The binder covers a patch of helices and adjoining loops on a helix-turn-helix transcriptional regulator from Lactobacillales, a surface that mixes hydrophobic side chains with charged and polar ones. The binder itself is a 118-residue nanobody. All structures and outcomes here are computed predictions, untested by experiment.

Target sequence: MYKYLTEVNFEKNSLEYKNILVKLGKNIKHHRIEQDYSLTDVSVMTDISTSYLSKLENGKAPKPSVYTFLKICIAIKMEPRLLFNKVNLFLL

Starting binder, numbered sequentially along the chain rather than by an antibody scheme: QVQLVESGGGLVRPGGSLRLSCAASGSIANIKELGWYRQAPGKQRELVARIISESSIKYADSVKGRFTISRDNAKNAVYLQMNSLKPEDTAVYYCNAADFGGILLEYWGQGTQVTVSS

The predicted pose of the binder on its target:
Amino acid sequence: MYKYLTEVNFEKNSLEYKNILVKLGKNIKHHRIEQDYSLTDVSVMTDISTSYLSKLENGKAPKPSVYTFLKICIAIKMEPRLLFNKVNLFLL
Amino acid sequence: QVQLVESGGGLVRPGGSLRLSCAASGSIANIKELGWYRQAPGKQRELVARIISESSIKYADSVKGRFTISRDNAKNAVYLQMNSLKPEDTAVYYCNAADFGGILLEYWGQGTQVTVSS
Repeated sequence: MYKYLTEVNFEKNSLEYKNILVKLGKNIKHHRIEQDYSLTDVSVMTDISTSYLSKLENGKAPKPSVYTFLKICIAIKMEPRLLFNKVNLFLL
Repeated sequence: QVQLVESGGGLVRPGGSLRLSCAASGSIANIKELGWYRQAPGKQRELVARIISESSIKYADSVKGRFTISRDNAKNAVYLQMNSLKPEDTAVYYCNAADFGGILLEYWGQGTQVTVSS
């Protein structure tokens, strides 16, 4: 049985939204470390501050844009589909 | 738009040295990441060395201590010094440049063959 998004609070700062952002951030951090890029490396490549990158990797950046995620994926050589690895919007 | 042309490949005996050069047709001064990749027959292209903003250099484990990457922005060139060459280093070597100025502009050379054989 799937739990539809209409049954899950998907507002800014909801627990469900924050949990999704944490998973996206973990996937970015994991790939960045596997490719041996520091936060400073990514900051230089993307022109995103290390402070914001750290927040994003920890799921603490509010409403990060698709553009921001794609810039980071490109910089760290990450296929964009891996951003959503183990992210399931249909909870059971 | 930047075009990259590799040179300096060839046949060398094990233990020998080669210096690869990558000439760019335009300025590389604002390009944040420059690198060398290689592809052996039947294998995927793999990173050999990369340089980011001169403060970060990464080498593949298999080439550490033997290979040295460098860049010369004034000459619009990237170099790979390859020492103590092994048969396992046989591959086509590609120069790569990545620019993140709003849209990813990634440039690849056509490659230069390096063959290490007795």

At the start, the binder's CDR1 places Lys32 against target Met45, and Glu33 by target Tyr37 and Lys77. CDR2 meets target Gln35, Asp36, Tyr37, Asp41 and Met45, while CDR3 covers target Met45, Ile74 and Ala75. Every swap is made in the incumbent, the best binder design so far.

## Mutant 1: positions 98 and 100

In the model, the CDR3 swaps p.Ala98Leu and p.Phe100Leu together seem favorable to binding. Leu98 just reaches target Met45, Ile74, Ala75 and Lys77, where alanine has no stable contact. Leu100 keeps the phenylalanine's contacts with target Met45 and Ile74 but loses Ala75, and binder Glu33 gains contact with target Met45. The pair may spread hydrophobic bulk more suitably, and both swaps are kept.

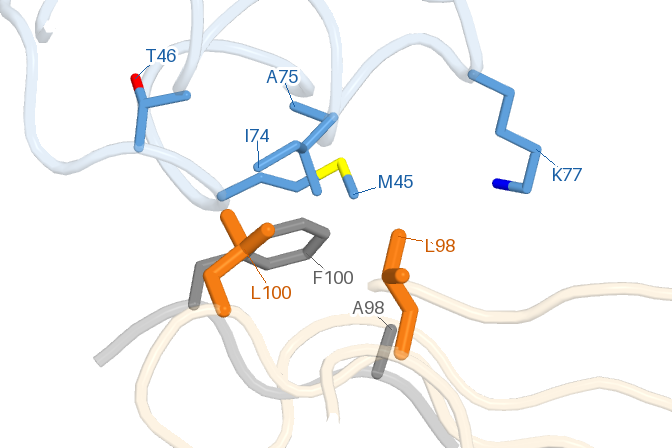
Close-up of p.Ala98Leu and p.Phe100Leu, with old side chains gray, new ones orange, and target Met45, Thr46, Ile74, Ala75 and Lys77 blue. Throughout, dashed lines are the polar contacts of just the one model drawn; some don't hold up in repeat predictions, and the text doesn't count them.

## Mutant 2: position 50

The CDR2 swap p.Arg50Val is predicted to make a looser binder than the incumbent. Arginine hydrogen-bonds to the backbone of target Gln35 and Asp36 and lies against target Tyr37. Valine is short and cannot make those bonds, which may be why the mutant cannot be placed reliably on the target. Arg50 stays.

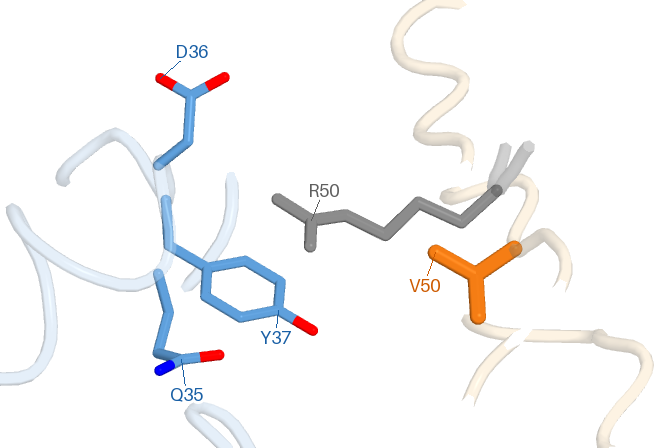
Close-up of p.Arg50Val with target Gln35, Asp36 and Tyr37.

## Mutant 3: position 102

According to the prediction, the p.Gly102Asp variant binds about as well as the incumbent. This CDR3 glycine has no lasting contact, and aspartate only grazes target Tyr67. New hydrogen bonds from binder Lys32 to the target's Val44 backbone and from binder Arg50 to target Tyr37 bring no evident benefit. The swap is dropped.

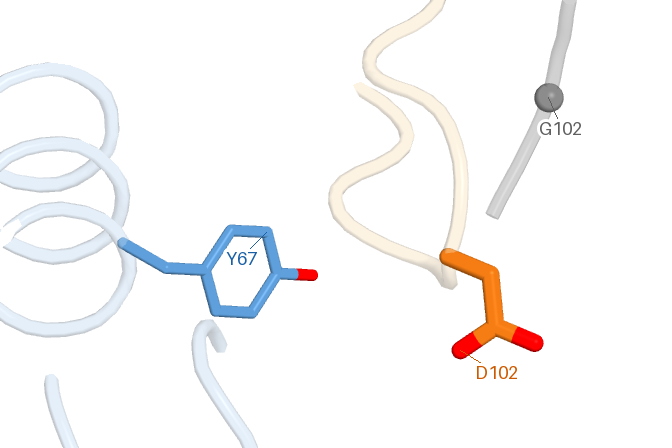
The p.Gly102Asp swap near target Tyr67, with the old binder laid onto the new pose.

## Mutant 4: positions 58 and 100

Placed in the incumbent, p.Lys58Phe and p.Leu100Phe seem unfavorable to predicted binding. In CDR2, Phe58 still touches target Asp36 but loses the lysine's salt bridge to it. Phe100 regains target Ala75, while binder Glu33 leaves target Met45. The lost charge pair is a plausible cost, though either swap could be responsible. Neither is kept.

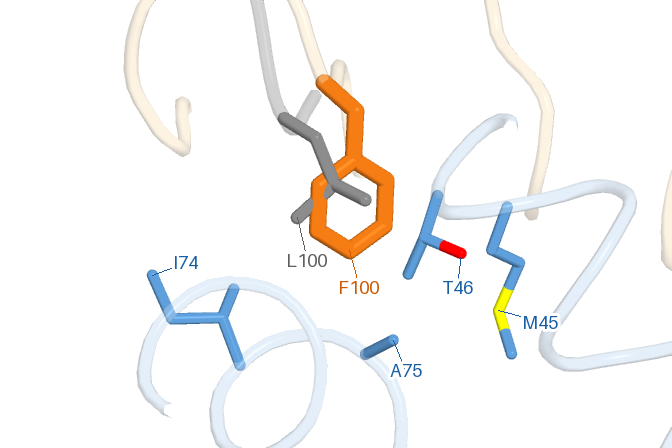
Close-up of p.Leu100Phe with target Met45, Thr46, Ile74 and Ala75.

## Mutant 5: positions 33 and 52

Together, p.Glu33Asp and p.Ile52Asp are expected to make a far looser binder. In the incumbent, Glu33 bonds to target Tyr37 and Lys77, and Ile52 of CDR2 nestles among target Tyr37, Asp41, Val44 and Met45. The mutant has no dependable modelled position. Putting a carboxylate into that largely nonpolar niche, beside another acid, is a likely problem, but the shortening at position 33 may also matter. Both are discarded.

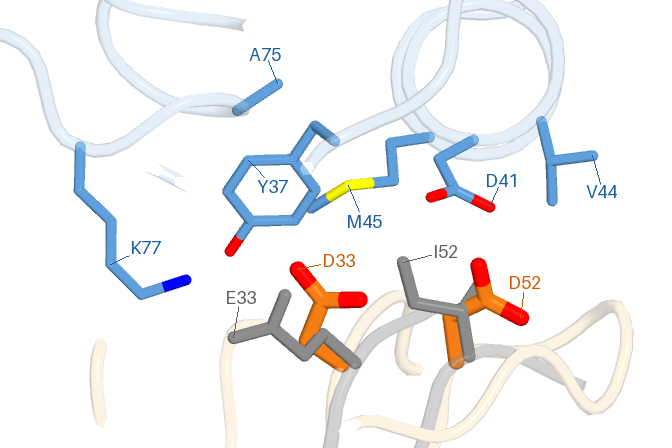
The p.Glu33Asp and p.Ile52Asp variant laid onto the earlier pose, with target Tyr37, Asp41, Val44, Met45 and Lys77.

## Mutant 6: positions 32 and 98

The prediction has the variant with p.Lys32Tyr and p.Leu98Met binding worse than the incumbent. Lys32 rests against target Met45, and Leu98 skims the hydrophobic patch around target Ile74. The mutant's placement is too uncertain to show what replaces these contacts or which swap is responsible. The incumbent stands.

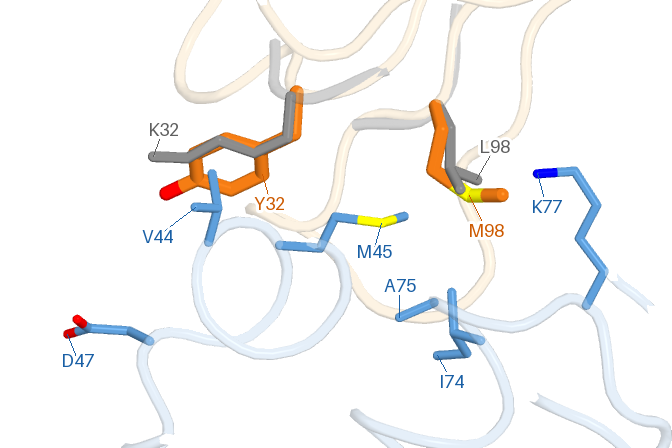
Close-up of p.Lys32Tyr and p.Leu98Met with target Val44, Met45, Asp47, Ile74, Ala75 and Lys77.

## Mutant 7: position 105

The CDR3 swap p.Leu105Tyr seems favorable to binding when modelled in the incumbent. Leucine and tyrosine both lean on target Ile74, so the contacts do not explain the gain. Tyr105 is carried forward.

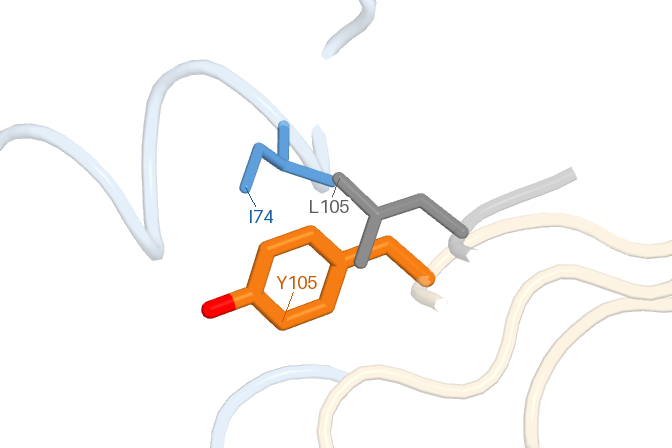
Close-up of p.Leu105Tyr with target Ile74.

## Mutant 8: positions 50 and 56

The CDR2 swaps p.Arg50Leu and p.Ser56Trp likely loosen binding, as computed. Arg50's hydrogen bonds to the target backbone and Ser56's to target Asp41 give way to packing, with Leu50 against target Met45 and Trp56 against target Asp41 and Val44. The binder shifts, gaining contacts at target Lys77 but losing CDR1 contacts with target Tyr37 and Met45. The original polar bonds may help hold it in register. Neither swap is kept.

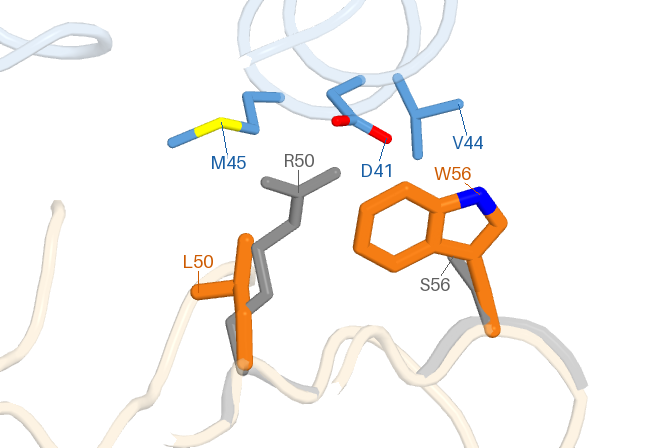
The p.Arg50Leu and p.Ser56Trp swaps by target Asp41, Val44 and Met45, with the old binder laid onto the new pose.

## Mutant 9: position 100

According to the prediction, the p.Leu100Tyr variant binds worse than the incumbent. Leu100 now sits against target Thr46, Ile74 and Ala75, whereas tyrosine lies against target Asp47 instead. The larger, more polar ring probably fits the leucine's site poorly. Leu100 stays.

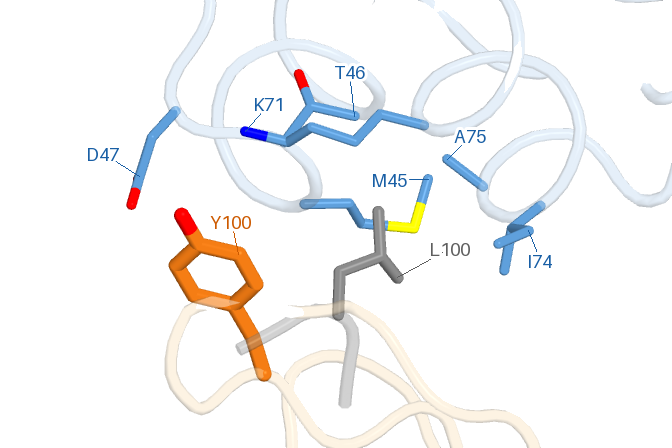
Close-up of p.Leu100Tyr with target Thr46, Asp47, Ile74 and Ala75.

## Mutant 10: positions 34 and 103

It seems that p.Leu34Phe in CDR1 and p.Ile103Phe in CDR3 are jointly favorable to predicted binding. Neither position holds a stable target contact before or after in this comparison, so the contacts leave the gain unexplained. An effect on loop shape is possible. Both swaps join the incumbent.

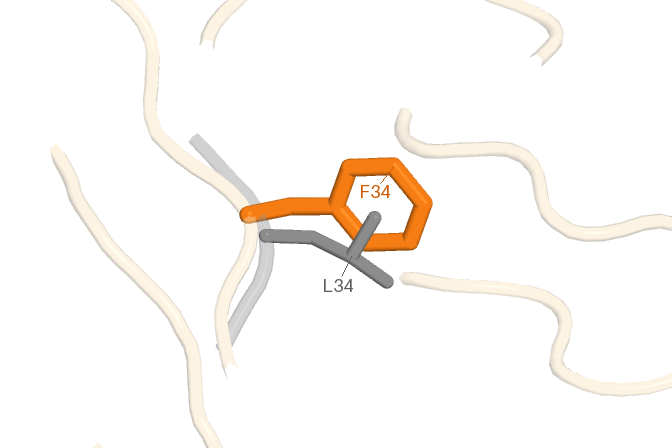
Close-up of p.Leu34Phe, with no target residue near enough to draw.

## Mutant 11: positions 56 and 105

Combining p.Ser56Val and p.Tyr105Ser is predicted to make a much looser binder. Valine lacks the hydroxyl that bonds Ser56 to target Asp41 and merely brushes that residue. Tyr105 has no persistent contact in the current incumbent, and Ser105 only just reaches target Ile74. The lost hydrogen bond is the visible suspect, although the tyrosine might also support CDR3. Both swaps are dropped.

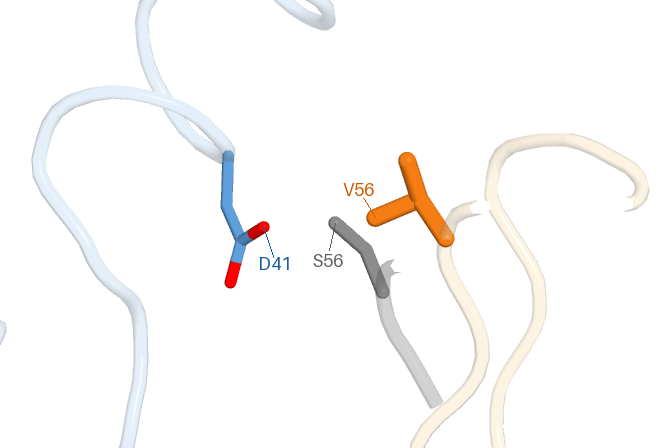
Close-up of p.Ser56Val with target Asp41.

## Mutant 12: positions 98 and 105

The variant with p.Leu98Ala and p.Tyr105Asp is computed to bind far worse than the incumbent. Ala98 gives up the leucine's light contacts with target Met45, Ile74 and Ala75, keeping only a faint one with Lys77. Asp105 brings a charge to the edge of target Ile74. Either change could leave this hydrophobic surface less well covered, and neither is kept.

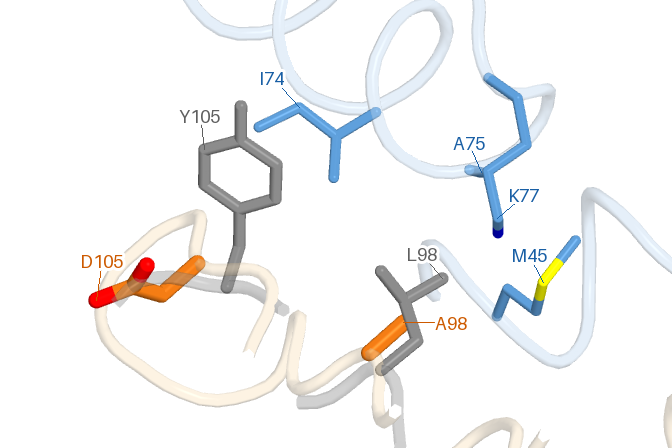
Close-up of p.Leu98Ala and p.Tyr105Asp with target Met45, Ile74, Ala75 and Lys77.

## Mutant 13: position 33

Modelled in the incumbent, the CDR1 swap p.Glu33Met seems favorable to binding. Methionine keeps the contact with target Met45 but gives up the glutamate's hydrogen bond to target Tyr37 and salt bridge to target Lys77. That lysine now meets the binder's own framework Tyr37 and hydrogen-bonds to binder Asn96. Partly burying the glutamate may cost more than its bonds repay. Met33 is carried forward.

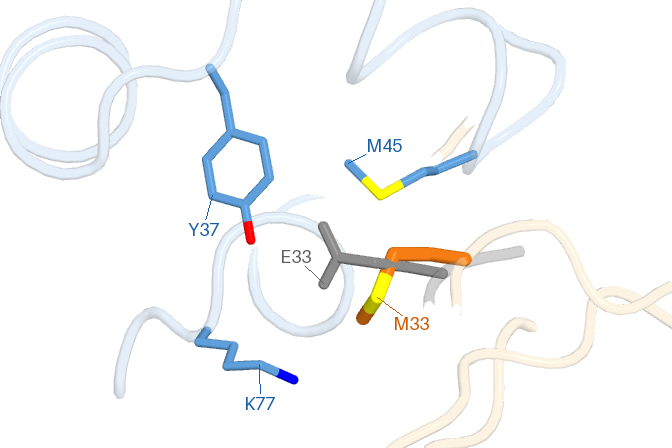
Close-up of p.Glu33Met with target Tyr37, Met45 and Lys77.

## Mutant 14: positions 103 and 104

The CDR3 swaps p.Phe103Thr and p.Leu104Phe are expected to make the binder far looser. In the current incumbent, Phe103 lies across target Tyr67, Leu70, Lys71 and Ile74, and threonine holds none of these contacts. Phe104 keeps the leucine's contacts with target Lys71 and Ile74 but trades Ala75 for Tyr67. Both swaps may spoil the fit along this helix, and both are discarded.

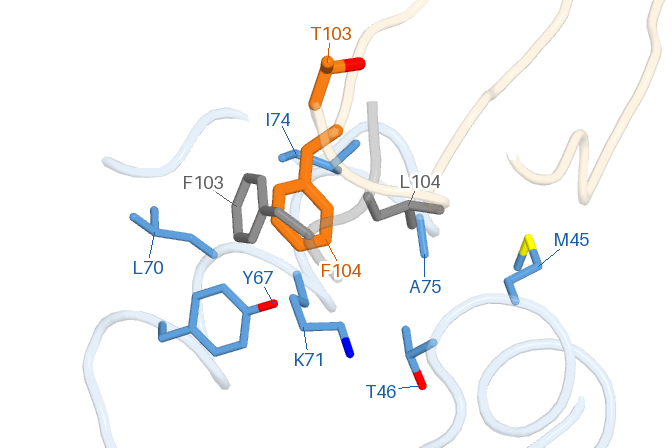
Close-up of p.Phe103Thr and p.Leu104Phe with target Tyr67, Leu70, Lys71, Ile74 and Ala75.

## Mutant 15: position 50

According to the prediction, the p.Arg50Tyr variant binds far worse than the incumbent. Tyrosine still touches target Tyr37 and bonds to the target's Asp36 backbone, but exchanges the bond to target Gln35 for one to Asp41. Arginine's positive charge and multiple hydrogen-bond donors probably suit this acidic, carbonyl-lined edge better. Arg50 stays.

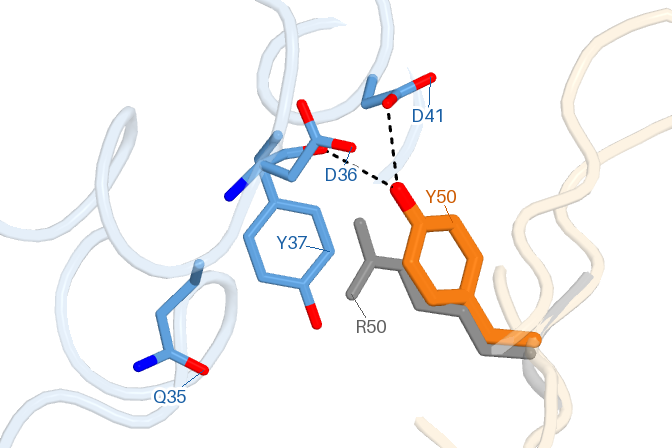
Close-up of p.Arg50Tyr with target Gln35, Asp36, Tyr37 and Asp41.

## Mutant 16: position 56

The p.Ser56Arg swap seems unfavorable to predicted binding. Arginine replaces the serine's hydrogen bond to target Asp41 with a salt bridge, bonds to target Ser38 and touches Thr40. However, binder Lys32, Ile52 and Phe103 lose contact with target Val44, Tyr37 and Lys71, respectively. Making room for the long side chain may disturb packing elsewhere. Ser56 stays.

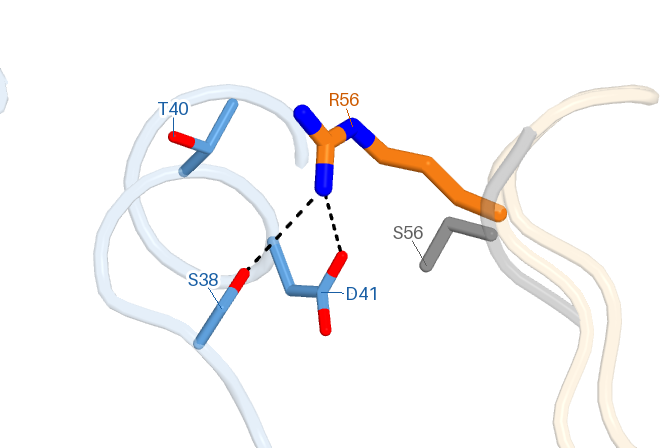
Close-up of p.Ser56Arg with target Ser38, Thr40 and Asp41.

## Mutant 17: position 104

On its own, p.Leu104Phe likely makes a far looser binder in the model. Leucine fits against target Lys71, Ile74 and Ala75. Phenylalanine meets target Tyr67 and Ile74, while binder Phe103 loses target Tyr67 and Leu70, suggesting that the neighboring rings compete for space. Leu104 stays.

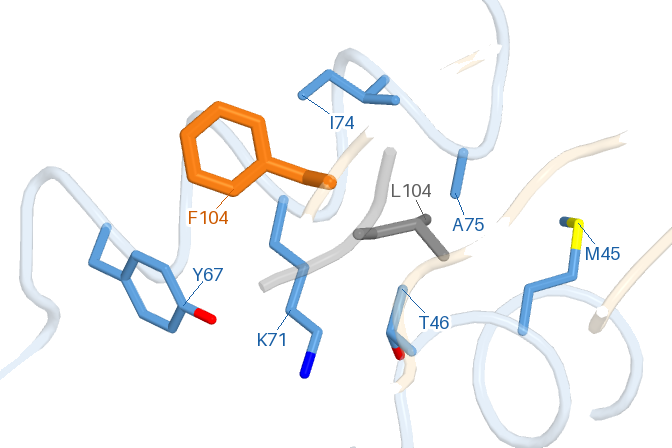
Close-up of p.Leu104Phe with target Tyr67, Lys71, Ile74 and Ala75.

## Mutant 18: position 32

The p.Lys32Arg variant is predicted to bind much like the incumbent. Both side chains hydrogen-bond to the target's Val44 backbone and rest on target Met45. Arginine adds a salt bridge to target Asp47 but loses the packing against Val44, apparently an even trade. Lys32 stays.

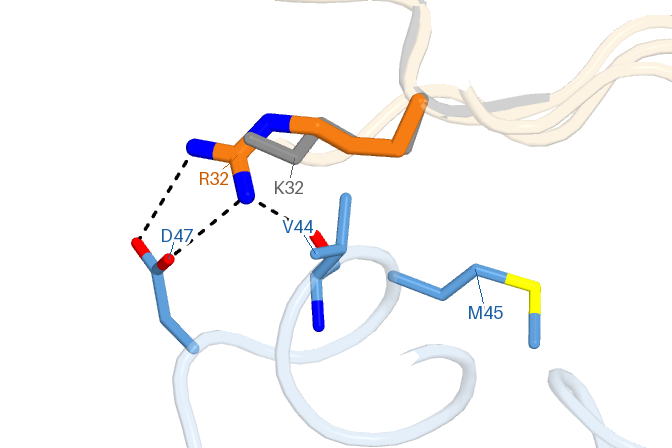
Close-up of p.Lys32Arg with target Val44, Met45 and Asp47.

## Mutant 19: position 32

It seems that p.Lys32Phe is strongly unfavorable to modelled binding. Phenylalanine cannot donate the lysine's hydrogen bond to the target's Val44 backbone, and no trustworthy arrangement of the complex emerges. Alongside the arginine and tyrosine mutants, this suggests a preference for a flexible, positive side chain here. The swap is dropped.

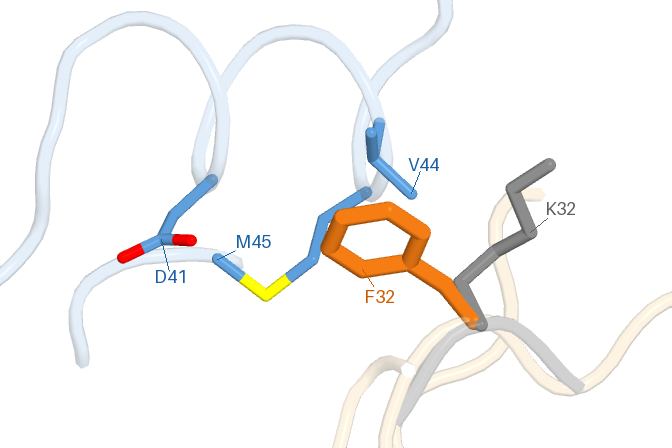
The p.Lys32Phe variant laid onto the earlier pose, with target Asp41, Val44 and Met45.

## The resulting design

The best design overall is mutant 13, which carries p.Glu33Met, p.Leu34Phe, p.Ala98Leu, p.Phe100Leu, p.Ile103Phe and p.Leu105Tyr. It is predicted to bind far better than the starting binder, with moderate confidence in the modelled interface.

Final binder: QVQLVESGGGLVRPGGSLRLSCAASGSIANIKMFGWYRQAPGKQRELVARIISESSIKYADSVKGRFTISRDNAKNAVYLQMNSLKPEDTAVYYCNALDLGGFLYEYWGQGTQVTVSS

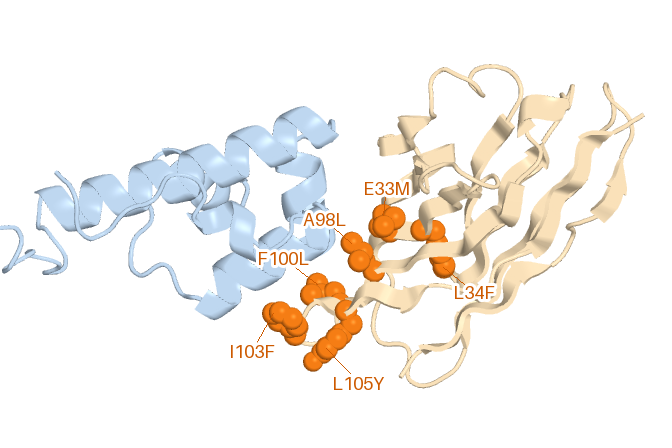
The whole final complex, with the target pale blue, the binder pale orange, and side chains that differ from the start as orange spheres.

## What this target wants

At the target's acidic edge, the predictions favor specific polar partners from CDR2: Arg50 for the backbone of target Gln35 and Asp36, a small hydrogen-bonding Ser56 for target Asp41, and probably Lys58 for target Asp36. Around target Val44 and Met45, they favor the binder's nonpolar Met33 and probably Ile52, flanked by lysine or arginine at position 32.

Along the target helix from Tyr67 to Ala75, they favor a hydrophobic CDR3, with an aromatic Phe103 beside an aliphatic Leu104, supported by Leu98 and Leu100. Binder Tyr105 helps for reasons the contacts do not show. Target Lys77 is met by binder Tyr37, Asn96 and Glu106, none of which is varied here.

The predictions argue against replacing binder Arg50, lengthening Ser56, or placing aromatic rings at binder positions 32, 100 and 104. Acids at binder positions 52 and 105 also look unfavorable, though that evidence comes only from paired swaps. An extra salt bridge is no guarantee of better predicted binding, particularly when it comes at the expense of hydrophobic packing.